# Mutating a helical minibinder against a DUF4258 protein

The starting design was an 88-residue helical minibinder, and its target was a DUF4258 domain-containing protein, possibly just one domain of it.

Target sequence: MPTIRLCKLLMKEIRFHEHAGEKMRRRGIIKGLALKTLENPEEVKEGKYGRKIAQKVFGEYLLRVIFEDHENFILVITLYLTKPRRYLRE

Starting binder: GRKQELYDLLDDVIDIFEEALDRNDIVEGVREAYRVVRERGYDKDPPIRRVFEKALRLAEEGKLSPVAGFDDALMDLWHAVEKVLAAQ

Computed backbone of the complex, before any changes:
């Protein structure tokens, strides 16, 4: 059952802003979740200042990853866990 | 230092807004976040002050929510913090 998926974020070097790295350590956000979110997001929202938001559900949580998409790398600016219903509810 | 304090402010603002979403009380969430900003003296930085003045106006008009306006406001705040840090 292998499926070739078109990832909206190309495989690039992924860098973390110093603050994002520190936040992940303090909040217990596993780096692999951020990487999975960038590699295969459920949604990518366009933003301002060259920044976008990738988001992905993991169990009862939604991880939102704010990032800059540079030519040769992705820079994670910040990220946070939230409840899926907050961002999917109308 | 000031750099760490501004990044801590960003995290605190996100936390405050997320708690306000649980209560469905976005206007009070923005007011509380702005109160924290003022208590820490960062309303004296025009880029940061302008972000919160706009966010409050949008919230009062019913135009600030997880699906409209919040992502832009968050990015505006991060950008404003970076401008303040760059001006040192």
């Amino acid at each position: 059952m292998p499926t070739i998926r078109l990832c909206k974020l190309l495989m690039k070097e992924i860098r973390f802003h110093e603050h994002a790295g520190e936040k992940m350590r303090r909040r217990g956000i596993i780096k692999g979740l951020a990487l999975k979110t960038l590699e295969n997001p459920e949604e990518v929202k366009e933003g301002k200042y060259g920044r976008k938001i990738a988001q992905k559900v993991f169990g009862e949580y939604l991880l939102r990853v704010i990032f800059e998409d540079h030519e040769n790398f992705i820079l994670v600016i910040t990220l946070y866990l939230t409840k899926p219903r907050r961002y999917l509810r109308e | 230092g000031r750099k760490q304090e501004l990044y801590d402010l960003l995290d605190d603002v996100i936390d405050i807004f997320e708690e306000a979403l649980d209560r469905n009380d976005i206007v009070e969430g923005v007011r509380e976040a702005y109160r924290v900003v003022r208590e820490r003296g960062y309303d004296k930085d025009p880029p940061i002050r302008r972000v919160f003045e706009k966010a409050l106006r949008l919230a009062e008009e019913g135009k600030l929510s997880p699906v409209a306006g919040f992502d832009d406001a968050l990015m505006d705040l991060w950008h404003a913090v970076e401008k303040v840090l760059a001006a040192q």

All structures and binding outcomes here were computed, and none was checked by experiment.

The binder lay against a strongly basic surface, mainly through helices 1 and 4. On helix 1, Asp8, Asp11 and Asp15 formed salt bridges with the target's Lys23, Arg26 and Arg27, while Tyr7 rested against target His17 and His19. Farther along, binder Glu18, Leu21 and Asp22 met the stretch from target Thr82 to Tyr87. Helix 4 covered the target's strands, with Met75 beside target residues Gly47 to Ile53, Trp78 reaching target Ile77 and Thr78, and Asp71, Asp76 and Glu82 pairing with positive charges.

A script chose the mutations, all in the binder. Each mutant was built from and compared with the best design so far, called the parent.

## p.Tyr7Leu, p.Asp22Ser, p.Pro66Ala and p.Val67Ala

Honestly, this mutant looked like a step backward in the prediction. Leu7 still touched target His19 but lacked the tyrosine's hydrogen bond to His17. Ser22 gave up salt bridges to target Lys83 and Arg86, and Ala66 lost Arg86 too. The losses around that arginine may have added up.

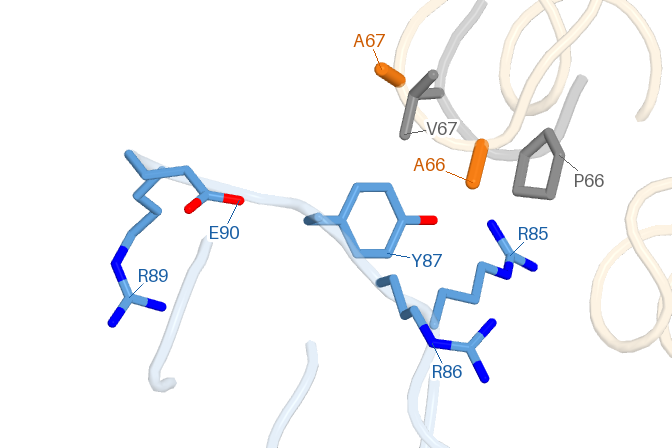
The p.Pro66Ala and p.Val67Ala sites near target Arg86, Tyr87 and Arg89, with old side chains gray, new ones orange and target residues blue. Dashes in these pictures mark polar contacts in a single prediction; the text follows the consensus of the predictions, so the two can differ.

## p.Tyr7Leu, p.Glu18Trp, p.Asp72Tyr and p.Asp76Ile

What was modeled here appeared to impair binding severely, and the mutant could not be placed reliably. In the parent, binder Glu18 had bonded to target Thr82, Arg86 and Tyr87, while Asp72 and Asp76 flanked target Lys48. Replacing these acids with bulky neutral groups probably suited the basic surface poorly.

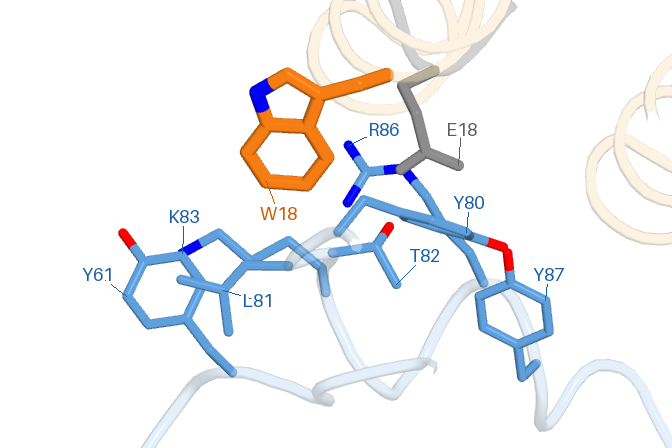
The p.Glu18Trp site beside target Tyr80, Thr82, Arg86 and Tyr87.

## p.Met75Phe

The predicted effect of p.Met75Phe on affinity was detrimental. The flexible methionine in helix 4 had followed the target's Gly47, Lys48, Tyr49 and Arg51 to Ile53. The ring kept most of these neighbors but lost Lys48, a small change that did not clearly explain the result.

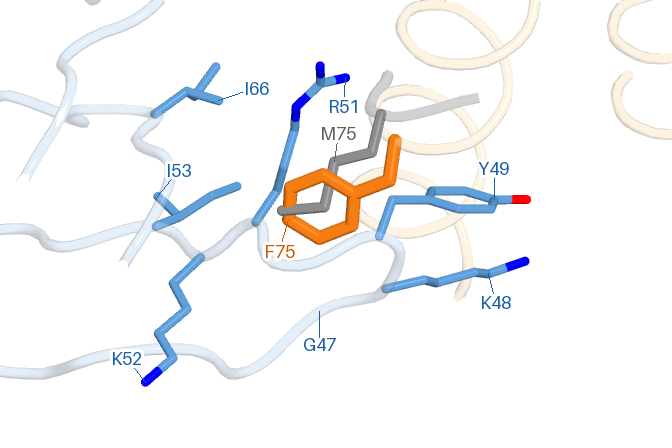
The p.Met75Phe site among target Gly47, Lys48, Tyr49 and Ile53.

## p.Tyr7Met, p.Ile14Met, p.Asp15Phe and p.Glu82Asp

Computationally, this mutant bound far less favorably than the parent. Phe15 lost the salt bridge to target Arg27 and found no other partner, and Met7 let go of target His17. Binder Asp11 picked up Arg27 but lost its hydrogen bond to target His19. Met14 and Asp82 kept their predecessors' contacts, so disruption of helix 1's polar network seemed the likelier cause.

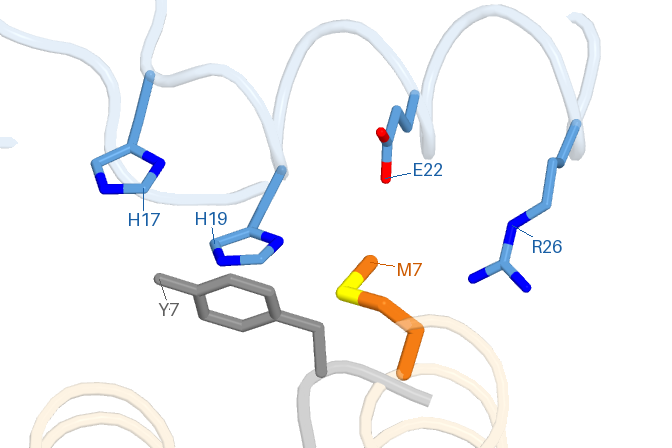
The p.Tyr7Met site near target His17 and His19.

## p.Asp45Glu, p.Glu60Lys, p.Val67Glu and p.Met75Phe

Frankly, the prediction made this one look like a wash. Binder positions 45 and 60 were away from the target, and 67 only grazed it. Phe75 retained target Lys48 this time and lost Lys52. Its cost was evidently either dependent on context or offset by the other mutations.

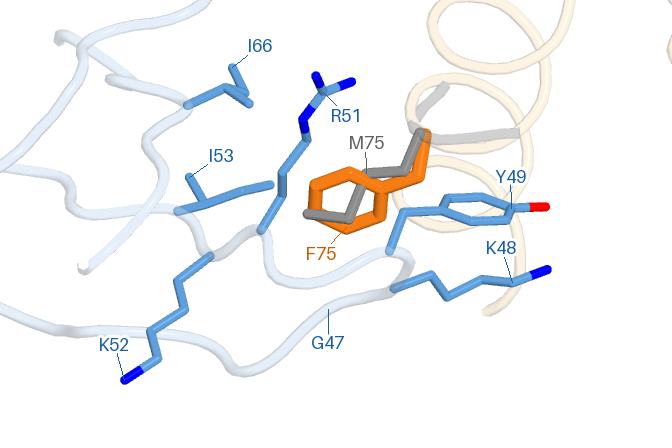
The p.Met75Phe site with target Lys48, Tyr49, Lys52 and Ile53.

## p.Asp11Glu, p.Ile14Thr, p.Asp71His and p.Asp76Tyr

As modeled, these mutations appeared to weaken binding greatly, leaving no trustworthy arrangement of the complex. Binder Asp71 had paired with target Lys45 and Arg64, and Asp76 with Lys48, so helix 4 lost important candidates for charge pairing. Helix 1 was also altered where it had met target Lys23, Arg26 and Tyr80.

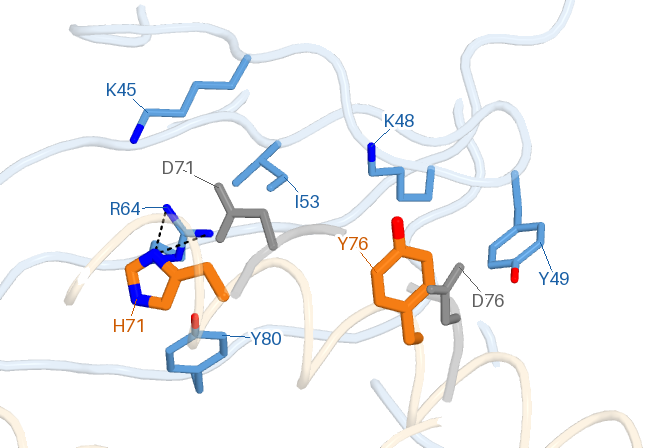
The p.Asp71His and p.Asp76Tyr sites near target Lys45, Lys48, Tyr49 and Arg64.

## p.Glu18Asp, p.Leu21Ala, p.Trp78Phe and p.His79Asp

The expected effect on affinity was detrimental. Binder Asp18 kept the glutamate's side-chain bonds, but Ala21 no longer reached target Arg86. Phe78 traded target His17 and His19 for Ile66, while Asp79 stayed against target Tyr49. Binder Pro66 and Phe70 also came away from target Tyr87, suggesting that this end of the interface had loosened.

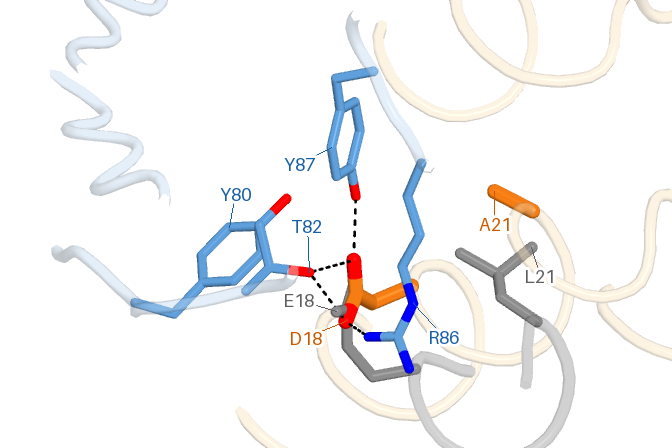
The p.Glu18Asp and p.Leu21Ala sites beside target Tyr80, Thr82, Arg86 and Tyr87.

## p.Glu82Leu

Computationally, the binder carrying p.Glu82Leu bound less well than the parent. The glutamate, late in helix 4, had formed a salt bridge with target Arg51, which leucine merely brushed. A new contact between binder Leu74 and target Ile66 apparently did not repay the lost charge pair.

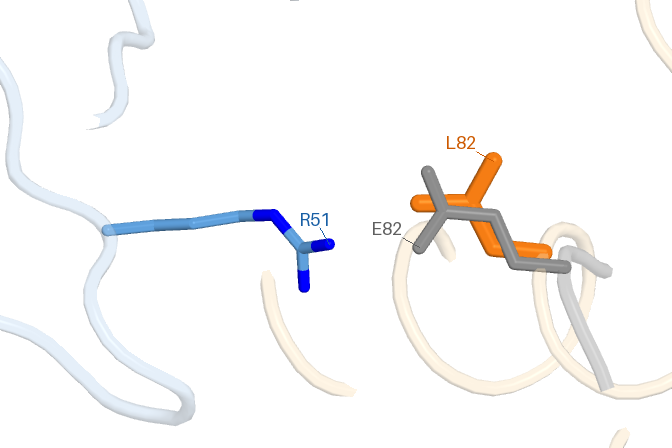
The p.Glu82Leu site opposite target Arg51.

## p.Lys3Trp, p.Leu21Met, p.Met75Asn and p.His79Phe

This mutant looked like a long step backward in the prediction, which gave no dependable binding position. Binder Lys3 had paired with the target's Glu18, something tryptophan cannot do. Asn75 put a short polar group where methionine had covered the target's strands. Either could have mattered, as could the changes facing target Arg86 and Tyr49.

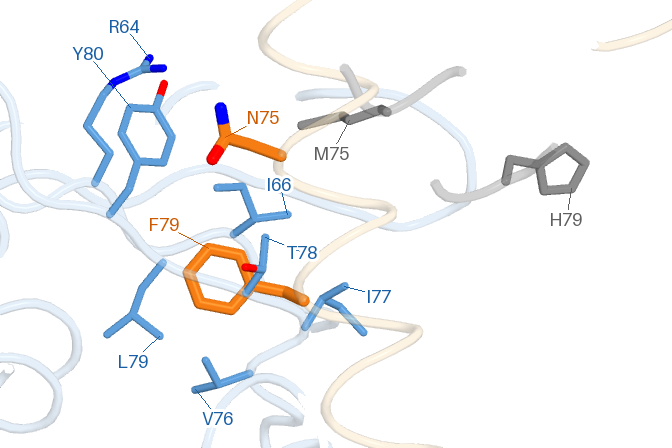
The p.Met75Asn and p.His79Phe sites, overlaid on the parent's pose, with target Arg64, Ile66, Ile77 and Thr78.

## p.Asp11Gln, p.Glu18Trp, p.Asp71Arg and p.Glu82Met

The modeled mutations appeared to impair binding badly, and the binder's placement was uncertain. Each removed an acid that had held a target lysine or arginine. Arg71 also brought a positive charge to the position facing target Lys45 and Arg64, where repulsion would be expected.

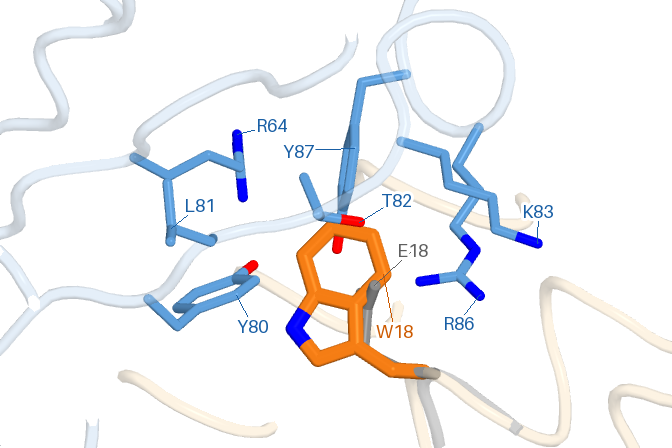
The p.Glu18Trp site, overlaid on the parent's pose, near target Tyr80, Arg86 and Tyr87.

## p.Asp11Asn, p.Phe70Trp, p.Asp72Leu and p.Leu74Ile

The predicted effect on affinity was strongly detrimental, with no convincing complex. Asn11 preserved the aspartate's shape but not the charge that had attracted target Lys23 and Arg26. Leu72 removed an acid beside target Lys48, and Trp70 added bulk at the position facing target Tyr87. Their contributions could not be separated.

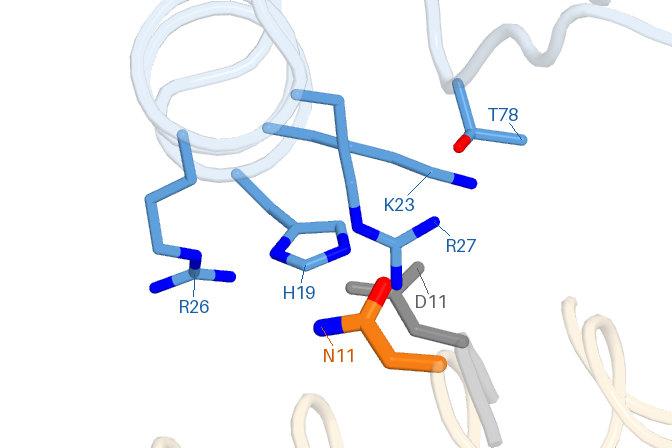
The p.Asp11Asn site, overlaid on the parent's pose, near target His19, Lys23 and Arg26.

## p.Asp11Gln, p.Asp15Gln, p.Phe70Asp and p.Asp72Glu

Computationally, this binder fared much worse than the parent and did not settle into a credible pose. The glutamines neutralized helix 1 opposite target Lys23, Arg26 and Arg27, and Asp70 removed the ring that had touched target Tyr87. Net charge changed little, which suggested that the location of the acids mattered.

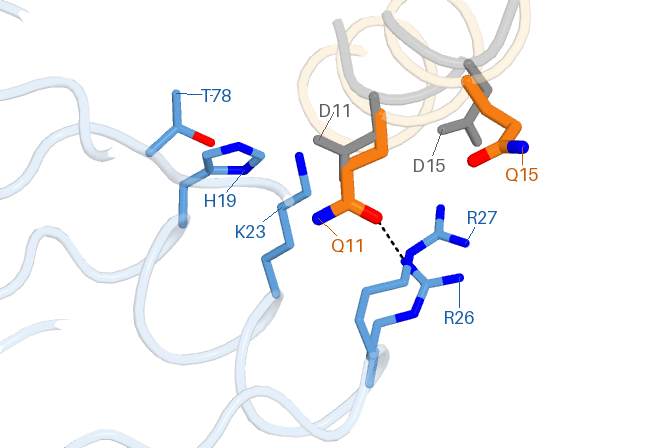
The p.Asp11Gln and p.Asp15Gln sites facing target Lys23, Arg26 and Arg27.

## p.Asp11His, p.Pro66Tyr, p.Leu74Val and p.Asp76Asn

Honestly, the prediction made this mutant look like a major setback. His11 hydrogen-bonded to target His19, Lys23 and Thr78, but the aspartate's salt bridges were gone. Asn76 likewise kept a hydrogen bond to target Tyr49 while losing Lys48, and Tyr66 left target Arg86 and Tyr87. Hydrogen bonds seemed a poor substitute for charge pairing here.

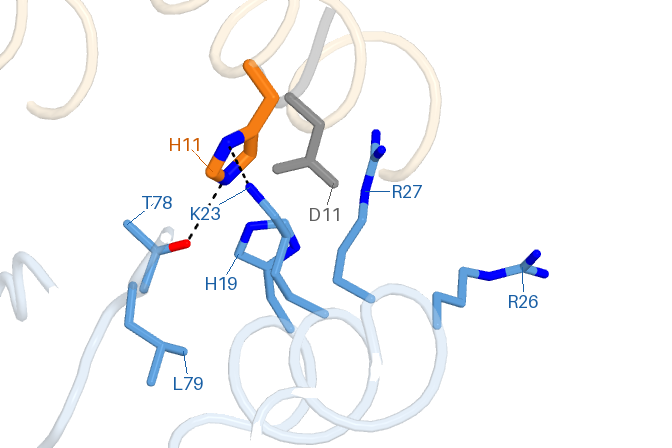
The p.Asp11His site among target His19, Lys23, Arg26 and Thr78.

## p.Asp11Tyr, p.Asp15Tyr, p.Asp22Gln and p.Pro66Lys

In the model, this combination appeared to reduce binding sharply. Tyr11 lay against target His19 and Lys23, and Tyr15 hydrogen-bonded to target Arg27, but neither could form a salt bridge. Gln22 and Lys66 made no lasting contact. Stripping so much negative charge from helix 1 was a plausible cause.

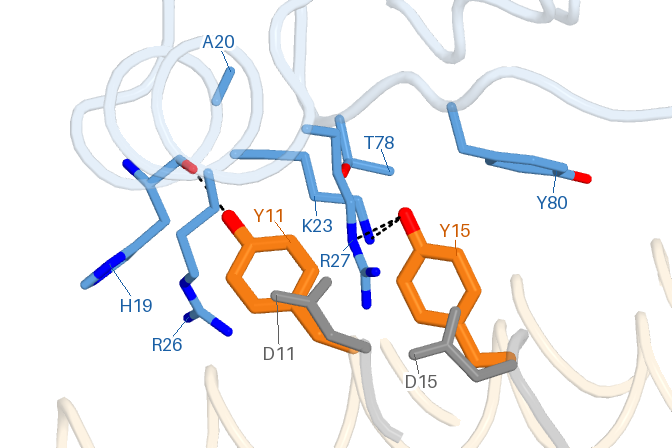
The p.Asp11Tyr and p.Asp15Tyr sites near target His19, Lys23 and Arg27.

## p.Trp78Phe

The predicted effect of p.Trp78Phe on affinity was beneficial, and this mutant became the parent. The smaller ring kept target Arg51 but withdrew from His17, His19, Ile77 and Thr78. Helix 1 took over some of that surface: binder Tyr7 reached Ile77, Leu10 reached Thr78, and Gln4 hydrogen-bonded to His19. That repacking may explain the gain. The mutation's earlier, unfavorable appearance had come with three others.

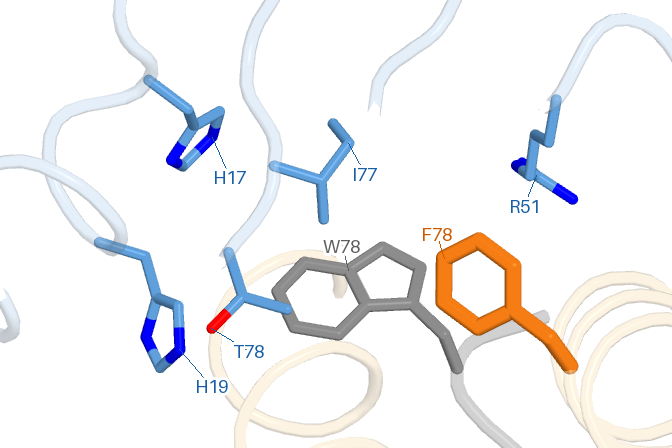
The p.Trp78Phe site with target His17, His19, Arg51, Ile77 and Thr78.

## p.Glu18His

Computationally, the binder carrying p.Glu18His bound comparably to the parent and was not kept. Histidine lost the salt bridge to target Arg86, but it hydrogen-bonded to that residue's backbone, retained the bonds to Thr82 and Tyr87, and nestled among Tyr80, Arg86 and Tyr87. A polar ring apparently could stand in for the acid here.

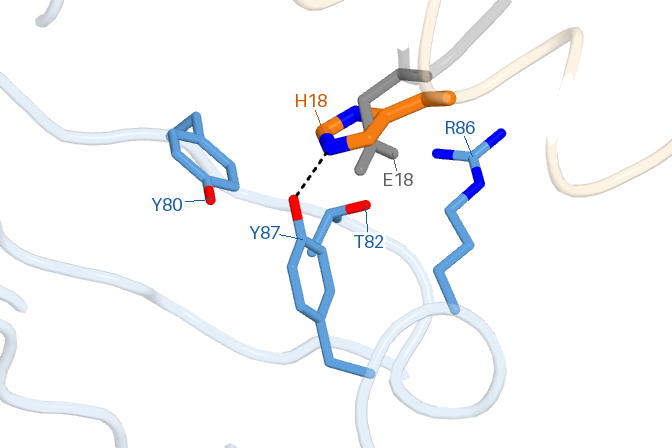
The p.Glu18His site among target Tyr80, Thr82, Arg86 and Tyr87.

## p.Asp8Arg, p.Glu18His, p.Met75Leu and p.Phe78Trp

This mutant looked like an improvement in the prediction, and it became the parent with all four mutations. Leu75 gained target Gly47 and Lys48 while losing Ile53. The restored Trp78 again touched target His17, His19, Ile77 and Thr78, and binder His18 lay against target Tyr80, Arg86 and Tyr87. Arg8 sat against target Arg26 despite their like charges, a pairing that did not readily explain a gain. No single mutation could take the credit.

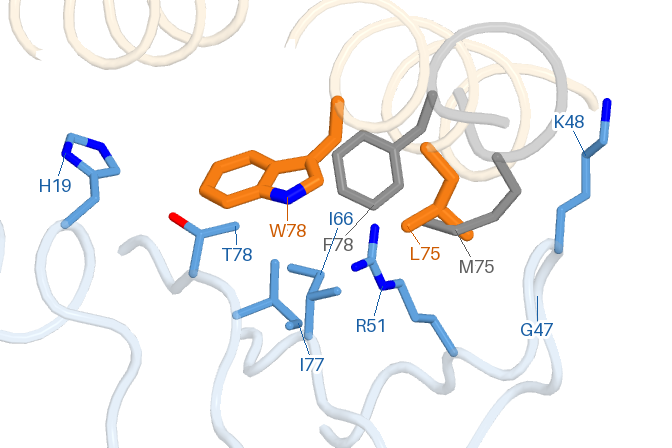
The p.Met75Leu and p.Phe78Trp sites near target His19, Gly47, Lys48, Ile77 and Thr78.

## p.Asp11Glu, p.Asp22Glu, p.Phe70Tyr and p.Leu75Met

What was modeled in this case appeared to impair binding greatly, although every substitution was conservative. Glu11 lost the salt bridges to target Lys23 and Arg26, and Glu22 lost those to Lys83, Arg85 and Arg86. Tyr70 left target Tyr87, while Met75 traded target Arg51 for Ile53. The acids' length may have mattered as well as their charge.

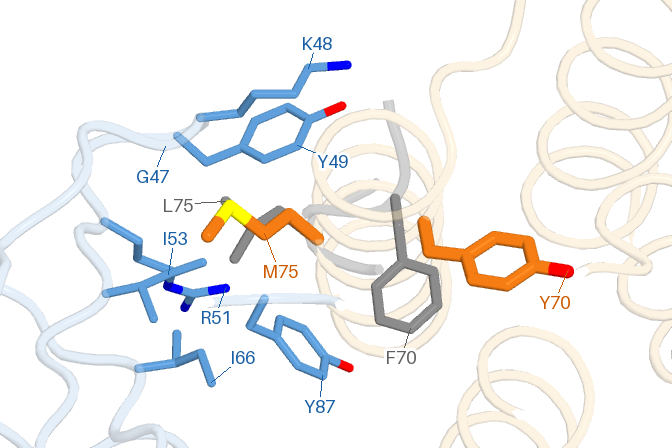
The p.Leu75Met and p.Phe70Tyr sites with target Lys48, Arg51, Ile53 and Tyr87.

## p.Asp76Glu

No effect on affinity was predicted for p.Asp76Glu, and the parent stayed. The longer acid kept the salt bridge to target Lys48 and still touched Tyr49, though without the hydrogen bond. That bond was apparently dispensable while the charge pair remained.

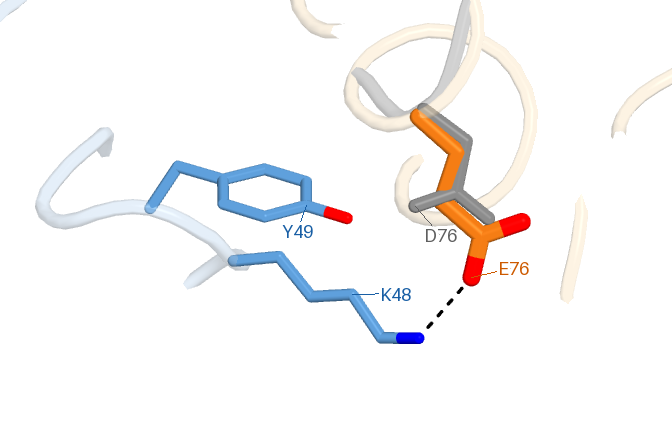
The p.Asp76Glu site beside target Lys48 and Tyr49.

## The final design

The best design carried p.Asp8Arg, p.Glu18His and p.Met75Leu, with position 78 back to tryptophan. Its interface was modeled with confidence, and its predicted binding was far better than that of the start.

Final binder: GRKQELYRLLDDVIDIFHEALDRNDIVEGVREAYRVVRERGYDKDPPIRRVFEKALRLAEEGKLSPVAGFDDALLDLWHAVEKVLAAQ

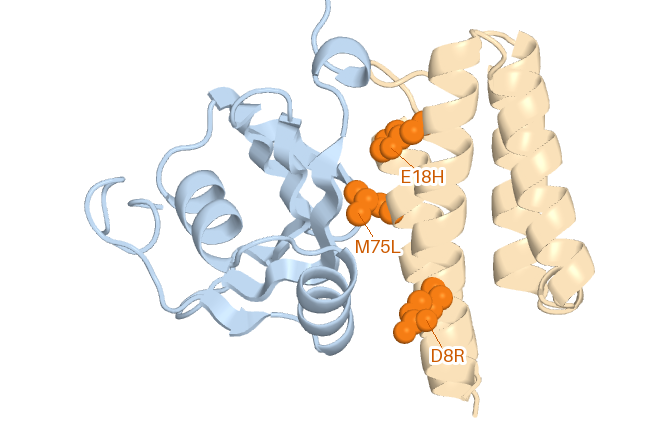
The final complex, with the target pale blue, the binder pale orange and the side chains that differ from the start as orange spheres.

## What this target wants from a binder

The predictions favored well-placed acids against the target's lysines and arginines. These were binder Asp11 and Asp15 facing Lys23, Arg26 and Arg27, Asp22 facing Lys83 to Arg86, Asp71 facing Arg64, Asp or Glu at 76 facing Lys48, and Glu82 facing Arg51. Only the loss of Glu82's charge was tested alone. Every mutant that altered Asp11, even to glutamate, fared far worse, though always with other mutations present.

Between the charges, the models favored leucine or methionine at binder position 75 and an aromatic ring at 78, where the choice of phenylalanine or tryptophan seemed to depend on context. Binder position 18 accepted glutamate or histidine. Binder Tyr7 beside the target's histidines, and Leu21, Pro66 and Phe70 around target Arg86 and Tyr87, were worth keeping on the weaker evidence of combined mutants.

The predictions argued against replacing the paired acids outside position 18 with neutral or basic groups, and against lengthening Asp11 and Asp22 together. Tryptophan at 18 appeared only in mutants with very poor predicted binding, and phenylalanine at 75 brought no predicted benefit.